# Tuning a nanobody against Cx9C motif-containing protein 4

The target is Cx9C motif-containing protein 4, a small mitochondrial protein from fungi. The site is a mostly helical surface with adjoining loops.

Target sequence: MGLQDDLRTNPPCHPRACAIQDCLTKNNYNEAKCDKLIDALYECCQAFYEKNGEQAKTVSCPKPDLLRLKIKQRKEGQ

Starting nanobody: EVQLLESGGGEVQPGGSLRLSCAASGFTVKLAVLSWYRQAPGKQREWVSTIFLFDNTQYAESVKGRFTISRDNAKNTLYLQMSSLRAEDTAVYYCAKIKGYSWEITVDSAQYWGQGTLVTVKP

The two are predicted to dock like this:
Amino acid sequence: MGLQDDLRTNPPCHPRACAIQDCLTKNNYNEAKCDKLIDALYECCQAFYEKNGEQAKTVSCPKPDLLRLKIKQRKEGQ
Amino acid sequence: EVQLLESGGGEVQPGGSLRLSCAASGFTVKLAVLSWYRQAPGKQREWVSTIFLFDNTQYAESVKGRFTISRDNAKNTLYLQMSSLRAEDTAVYYCAKIKGYSWEITVDSAQYWGQGTLVTVKP
């Protein structure tokens, strides 16, 4: 399912949050094993705020300031 | 094995406050979807509040503005801060680990339950 489809779910980005939860359950909540899925969620969340503005909300996404921090931290940890 | 253990219930005057705790083991609370429910005597269990990824939260309308769900990742513990308590808040309160990632949280959404802690608000 592509990014455009995931932006149109209710709530937006919901399928990507589901994927993270499934991955965490399968891997004893070892977050590192789910990094690619977490990155995929952040991609959807960036697009959500770009499209809808930073005052928009979805329970699938961190708030804009936290999202920026999380993306910065992951970029620097590569 | 997943285990959830509630504590902090007790007797309180109307308008009073209590903080409920739910100690978790067998998983980490950090990115889990966790909820509080309550069940008054003779009533069906009802959803109270959920905390999602990144600490996004939802509340039942009857408790909005009075209850706050939170978690402490270092203690692996979920909390429910209750204030402005009313007689209708009297119930056994349960914490639960939610299966999957459901936006419509119902009683059927819970995968694991705690044993409950009783909150009594005096008339």
């Amino acid at each position: 399912m592509g990014l455009q489809d995931d932006l149109r779910t209710n709530p937006p980005c919901h399928p990507r949050a589901c994927a993270i939860q499934d991955c965490l359950t399968k891997n004893n909540y070892n977050e590192a094993k789910c990094d690619k899925l977490i990155d995929a969620l952040y991609e959807c969340c960036q697009a959500f705020y770009e499209k809808n503005g930073e005052q928009a909300k979805t329970v699938s996404c961190p708030k804009p300031d936290l999202l920026r921090l999380k993306i910065k931290q992951r970029k620097e940890g590569q | 094995e997943v285990q959830l253990l509630e504590s902090g219930g007790g007797e309180v005057q109307p308008g009073g406050s209590l903080r409920l705790s739910c100690a978790a083991s067998g998983f980490t609370v950090k990115l889990a979807v966790l909820s509080w429910y309550r069940q008054a005597p003779g009533k069906q269990r009802e959803w109270v509040s959920t905390i999602f990824l990144f600490d996004n939260t939802q509340y039942a309308e009857s408790v909005k503005g009075r209850f706050t769900i939170s978690r402490d990742n270092a203690k692996n513990t979920l909390y429910l801060q209750m204030s402005s308590l009313r007689a209708e808040d009297t119930a056994v309160y349960y914490c639960a680990k939610i299966k999957g990632y459901s936006w419509e949280i119902t009683v059927d959404s819970a995968q694991y339950w705690g044993q409950g802690t009783l909150v009594t608000v005096k008339p």

Residues are numbered sequentially along each chain, not by an antibody scheme. Of the nanobody's three binding loops, CDR1 starts near target Tyr29 and Glu31, CDR2 near target Leu41 and Val59, and CDR3 near target His14.

Every structure and outcome here reflects a computer model's view of the interface, and none was measured in a laboratory. Each step mutates the best nanobody so far, called the reference, and is compared with it.

## Step 1

Q: Binder Ile105, in CDR3, has no steady contact with the target. Does proline in its place matter?

A: It is predicted to boost binding and is kept. Proline makes no lasting contact either, so contacts do not explain the gain, though it may stiffen the loop.

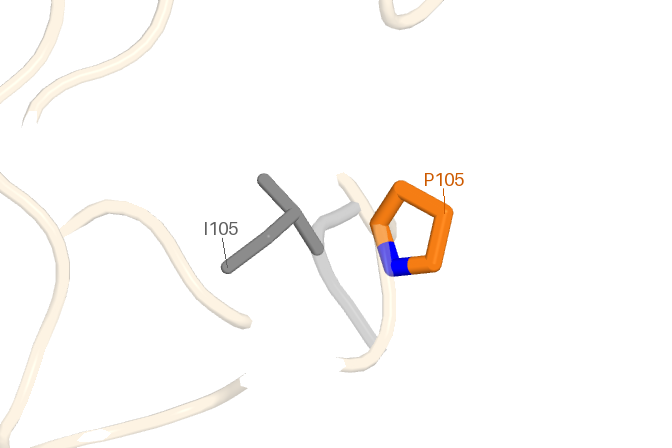
Proline (orange) in place of Ile105 (gray), with no target residue (blue in other close-ups) near enough to draw. Each close-up shows one of several predicted models, with close polar atoms joined by dashes; the text counts only contacts that most of the models share.

## Step 2

Q: Binder Thr28 rests against target Tyr29, and binder Trp103 against target Pro11, His14 and Val59. What follows from tyrosine in place of Thr28 and methionine in place of Trp103?

A: The pair comes out behind in the prediction and is dropped. Tyrosine still meets Tyr29, but methionine loses His14. That loss may matter, although neither mutation is tested alone.

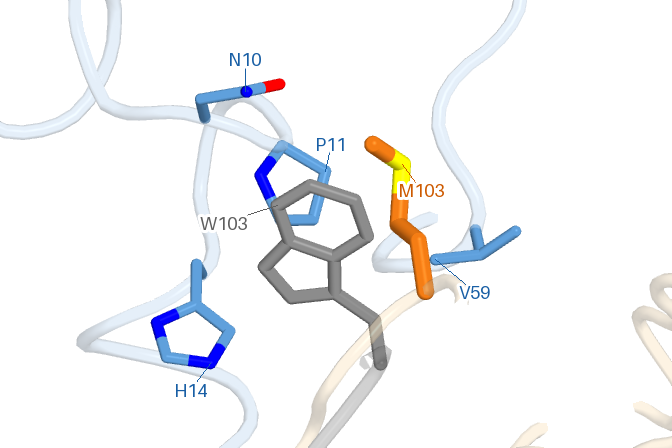
Methionine in place of Trp103, with target Pro11, His14 and Val59.

## Step 3

Q: Binder Phe54, in CDR2, nestles among target Leu41, Tyr42, Cys61 and Pro62. How does aspartate fare in its place?

A: It is predicted to diminish binding sharply, so Phe54 stays. The variant cannot be placed reliably on the target, probably because burying a charge in this greasy patch is costly.

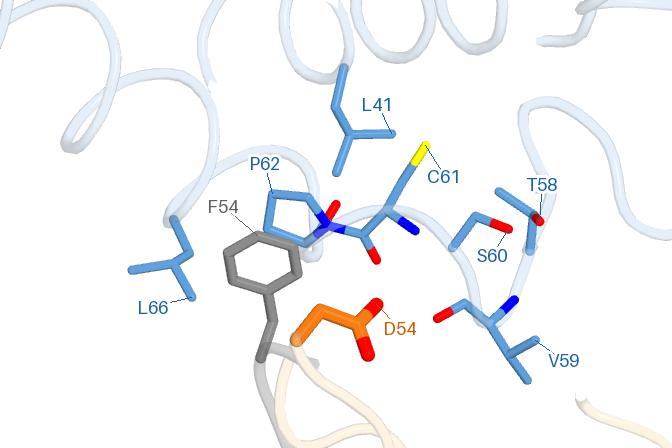
Aspartate in place of Phe54, laid onto the earlier pose beside target Leu41, Cys61 and Pro62.

## Step 4

Q: In the reference, binder Tyr101 lies against target Cys18. What does histidine in place of Tyr101 do?

A: Histidine comes out ahead in the prediction and joins the reference. It only grazes target His14 and Cys18, so the contacts offer no clear reason.

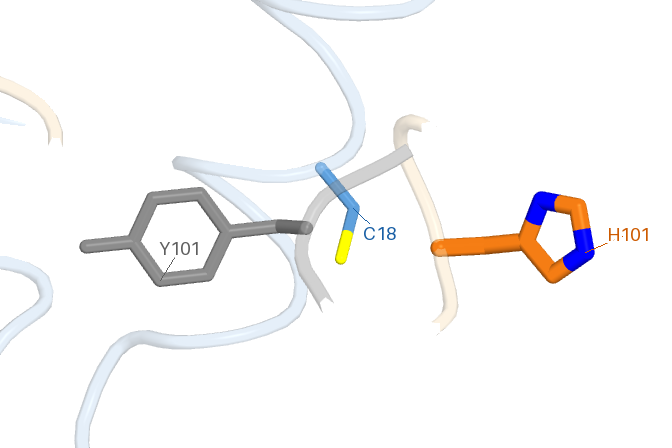
Histidine in place of Tyr101 near target Cys18, with the old binder laid onto the new pose.

## Step 5

Q: Binder Thr28 now just brushes target Tyr29, while binder Asn56 hydrogen-bonds to the backbone of target Thr58, Val59 and Cys61. What about valine in place of Thr28 with proline in place of Asn56?

A: The prediction puts this variant far behind, and it is discarded. No dependable pose emerges. Proline cannot donate asparagine's hydrogen bonds, a plausible cause, but valine may contribute too.

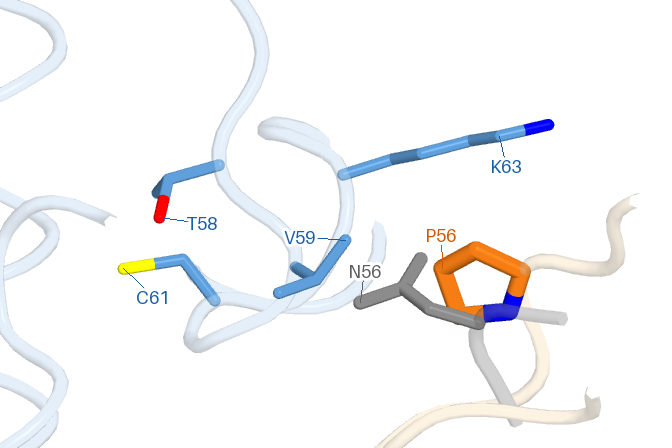
Proline in place of Asn56, with target Thr58, Val59, Cys61 and Lys63.

## Step 6

Q: Binder Leu53, in CDR2, touches target Ala17. What happens with methionine in its place?

A: The mutation is predicted to boost binding and is carried forward. Methionine reaches target Ile20 as well as Ala17, suggesting that its longer, flexible chain fits this nonpolar helix face better.

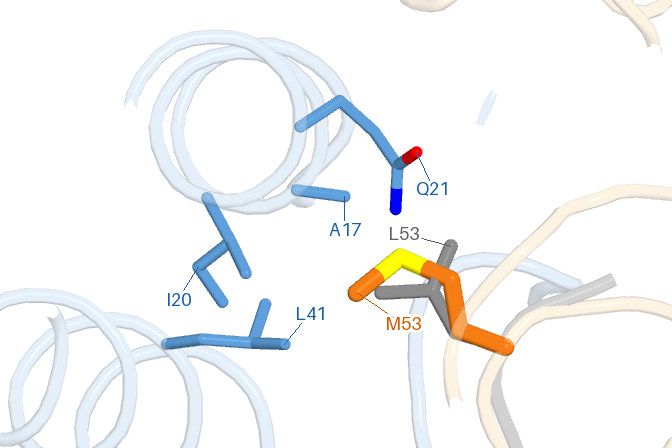
Methionine in place of Leu53, with target Ala17, Ile20, Gln21 and Leu41.

## Step 7

Q: Binder Lys30 forms a salt bridge with target Glu31, and the backbone of binder His101 now hydrogen-bonds to target His14. How do asparagine in place of Lys30 and isoleucine in place of His101 fare?

A: Together they are predicted to diminish binding greatly, so the reference stands. The salt bridge becomes a hydrogen bond, and isoleucine meets target His14 and Ala17 without the backbone bond. Either loss could be responsible.

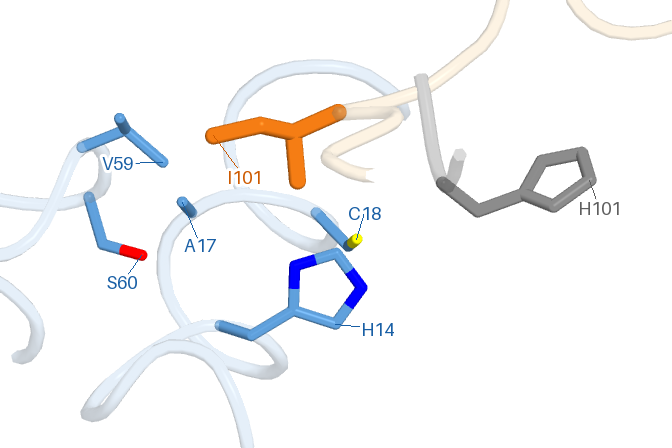
Isoleucine in place of His101, with target His14, Ala17 and Cys18.

## Step 8

Q: Binder Gln58, in CDR2, skims target Val59. What comes of phenylalanine in its place?

A: It lands far behind in the prediction and is dropped. The ring settles against Val59, but binder Phe54 loses target Ser60 and Cys61, and binder Trp103 loses target Ala17. The added bulk may shift these residues out of position.

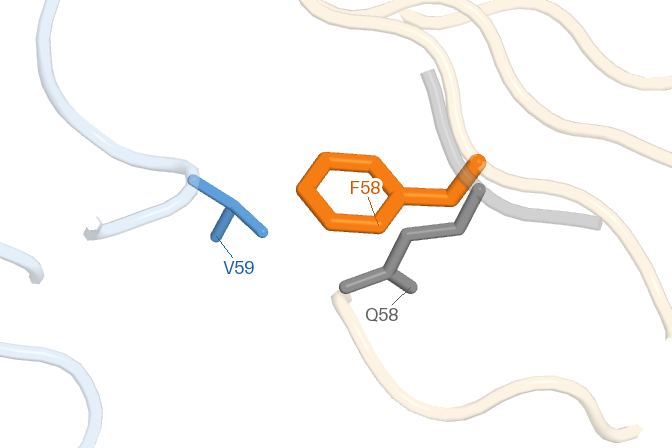
Phenylalanine in place of Gln58, beside target Val59.

## Step 9

Q: Binder Phe52, also in CDR2, presses on target Val59. What does threonine in place of Phe52 change?

A: Binding is predicted to diminish steeply, and Phe52 is retained. Threonine scarcely reaches Val59, so it is probably too short to cover that hydrophobic side chain.

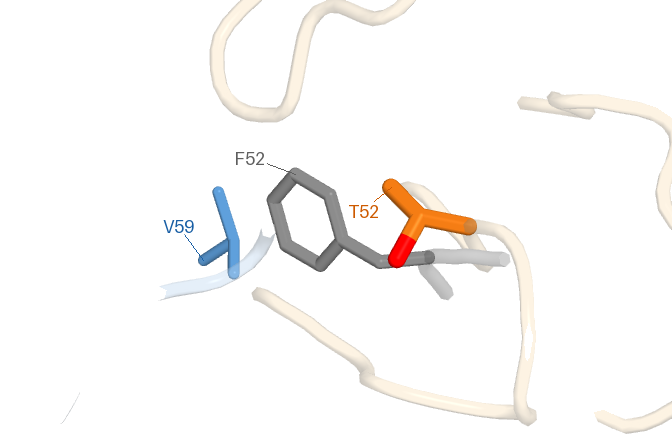
Threonine in place of Phe52, beside target Val59.

## Step 10

Q: Binder His101 bonds through its backbone to target His14. What about tryptophan in place of His101?

A: The two come out about level in the prediction, and histidine stays. Tryptophan only lightly touches target His14 and Cys18. Since this large ring is tolerated, smaller size alone is unlikely to explain histidine's advantage over tyrosine.

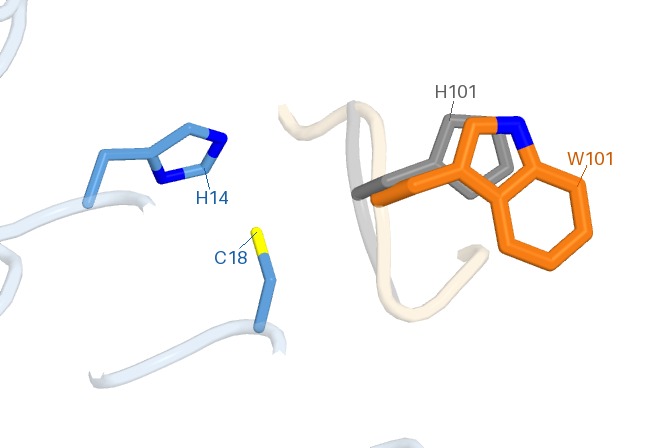
Tryptophan in place of His101, with target His14 and Cys18.

## Step 11

Q: Binder Phe52 covers target Val59, and binder Gly100 hardly reaches target Cys18 and Gln21. What results from tyrosine in place of Phe52 and leucine in place of Gly100?

A: This variant comes out ahead in the prediction and becomes the reference. Tyrosine keeps Val59, leucine lies against Gln21, and binder His101 gains a hydrogen bond to target Asp22. Leucine may fill space that glycine leaves empty, but the credit belongs to the pair.

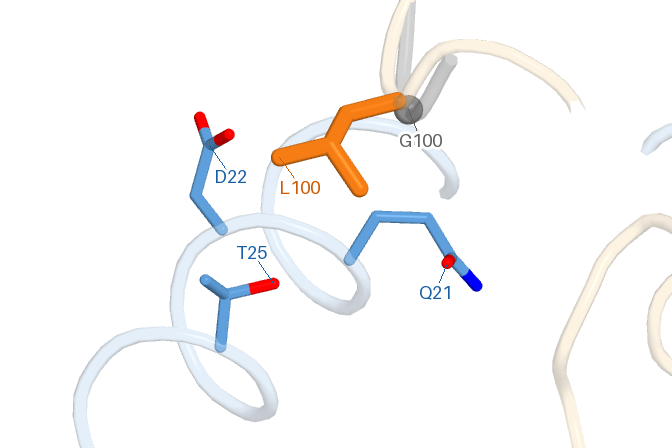
Leucine in place of Gly100, with target Gln21, Asp22 and Thr25.

## Step 12

Q: Binder Phe27, in CDR1, leans on target Tyr29. How does methionine do in its place?

A: It is predicted to diminish binding, so Phe27 remains. Methionine still touches Tyr29, while binder His101 loses its hydrogen bond to target Asp22. A flat ring may seat against tyrosine more firmly than a flexible chain.

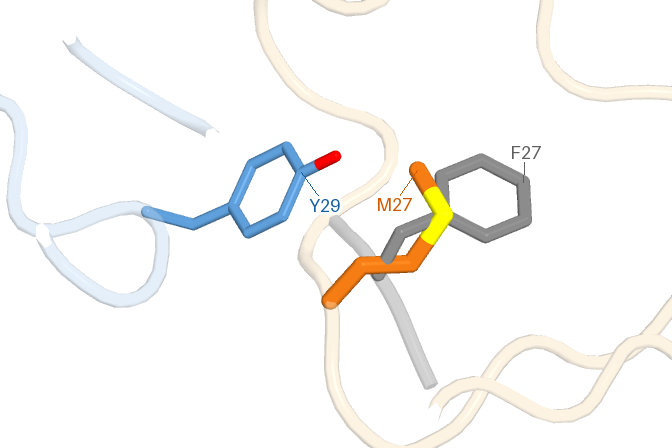
Methionine in place of Phe27, beside target Tyr29.

## Step 13

Q: Binder Gly26 grazes target Tyr29, and binder Trp103 spans target His14, Ala17 and Val59. What happens with phenylalanine in place of Gly26 and methionine in place of Trp103?

A: The pair falls far behind in the prediction and is set aside. Phenylalanine finds no stable partner, and methionine merely brushes target Met1. Both variants lacking Trp103 trail their references, which suggests that its ring matters, though each carries another mutation.

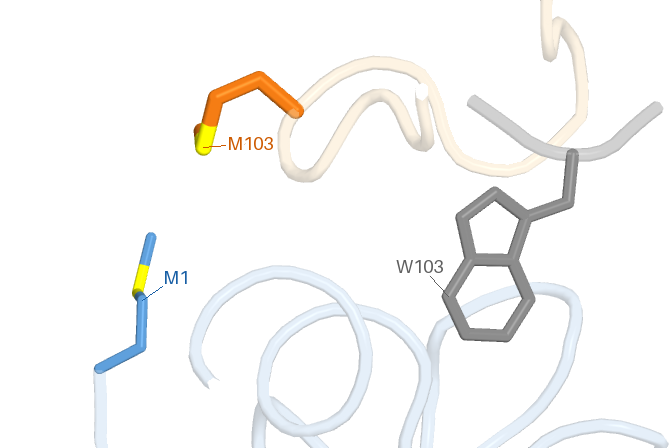
Methionine in place of Trp103 near target Met1, with the old binder laid onto the new pose.

## Step 14

Q: Binder Leu31, in CDR1, sits against target Leu24 and Glu31, and its backbone hydrogen-bonds to target Gln21. What does histidine in place of Leu31 bring?

A: It is predicted to diminish binding markedly and is not kept. Of those contacts, only Leu24 survives. A polar ring probably fits this spot less well than leucine's branched hydrocarbon.

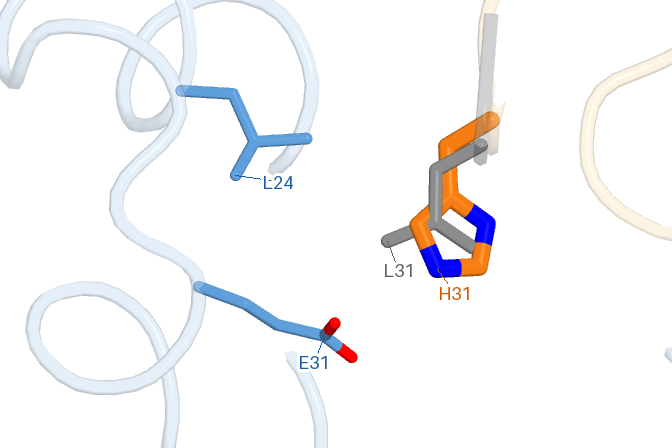
Histidine in place of Leu31, with target Leu24 and Glu31.

## Step 15

Q: Binder Met53 contacts target Ala17, Ile20 and Gln21, and binder Phe54 contacts target Leu41, Tyr42, Cys61 and Pro62. What about leucine in place of each?

A: In the prediction the variant comes out far behind, leaving the reference unchanged. Leu53 keeps the same partners, while Leu54 loses Cys61 and reaches target Lys70. Step 6 already favors methionine at 53, and losing the ring at 54 may add to the cost.

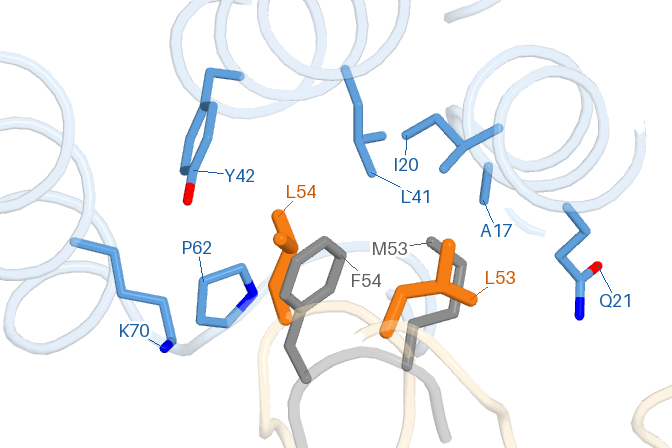
Leucine in place of both Met53 and Phe54, with target Ala17, Ile20, Leu41, Tyr42 and Lys70.

## Step 16

Q: Binder Leu31 still engages target Gln21, Leu24 and Glu31. How does tyrosine fare in its place?

A: Tyrosine is predicted to diminish binding severely, so leucine stays. It keeps those contacts and adds a hydrogen bond to Glu31, yet binder His101 loses its backbone bond to target His14. Like histidine, the ring may fit awkwardly here and disturb contacts elsewhere.

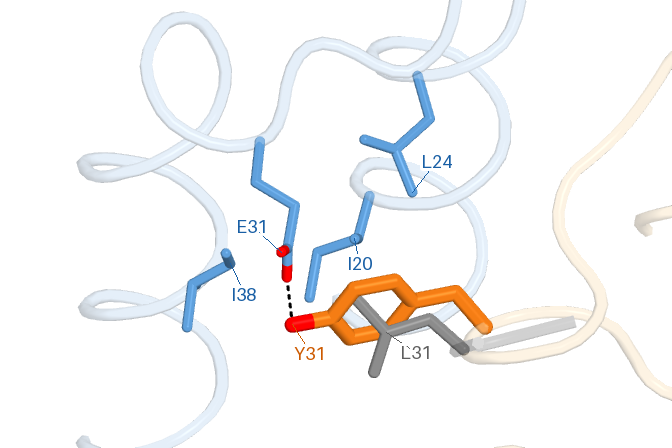
Tyrosine in place of Leu31, with target Ile20, Leu24, Glu31 and Ile38.

## What the predictions favor

The best design comes out far ahead of the start in the prediction, with a confidently modelled interface. Its mutations are Tyr52, Met53, Leu100, His101 and Pro105.

Final nanobody: EVQLLESGGGEVQPGGSLRLSCAASGFTVKLAVLSWYRQAPGKQREWVSTIYMFDNTQYAESVKGRFTISRDNAKNTLYLQMSSLRAEDTAVYYCAKIKLHSWEPTVDSAQYWGQGTLVTVKP

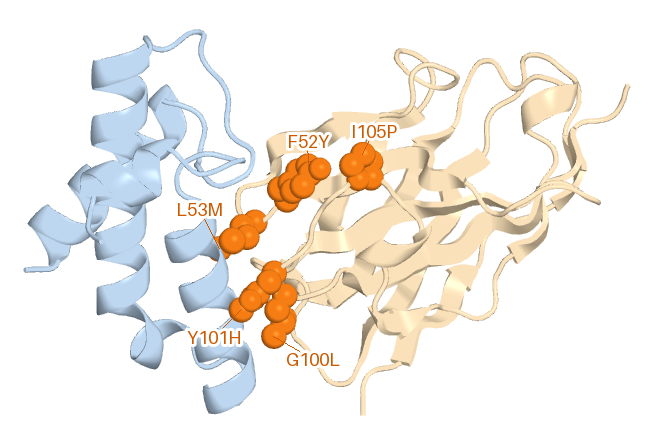
The final complex, with the target pale blue, the binder pale orange and the mutated side chains as orange spheres.

In CDR2, the predictions favor an aromatic ring at 52 over target Val59, methionine at 53 against target Ala17 and Ile20, and phenylalanine at 54 in the hydrophobic patch around target Leu41. Binder Asn56 adds a hydrogen bond to the target backbone.

In CDR1, they favor phenylalanine at 27 against target Tyr29 and leucine at 31 against target Leu24. In CDR3, they favor histidine at 101, with tryptophan comparable, and proline at 105. Binder Lys30, Asn56, Leu100 and Trp103 also look worth keeping, though that evidence comes only from paired mutations.

The predictions argue against aspartate at binder position 54, a short polar side chain at 52, and rings at 31 or 58, even when a ring gains a contact of its own.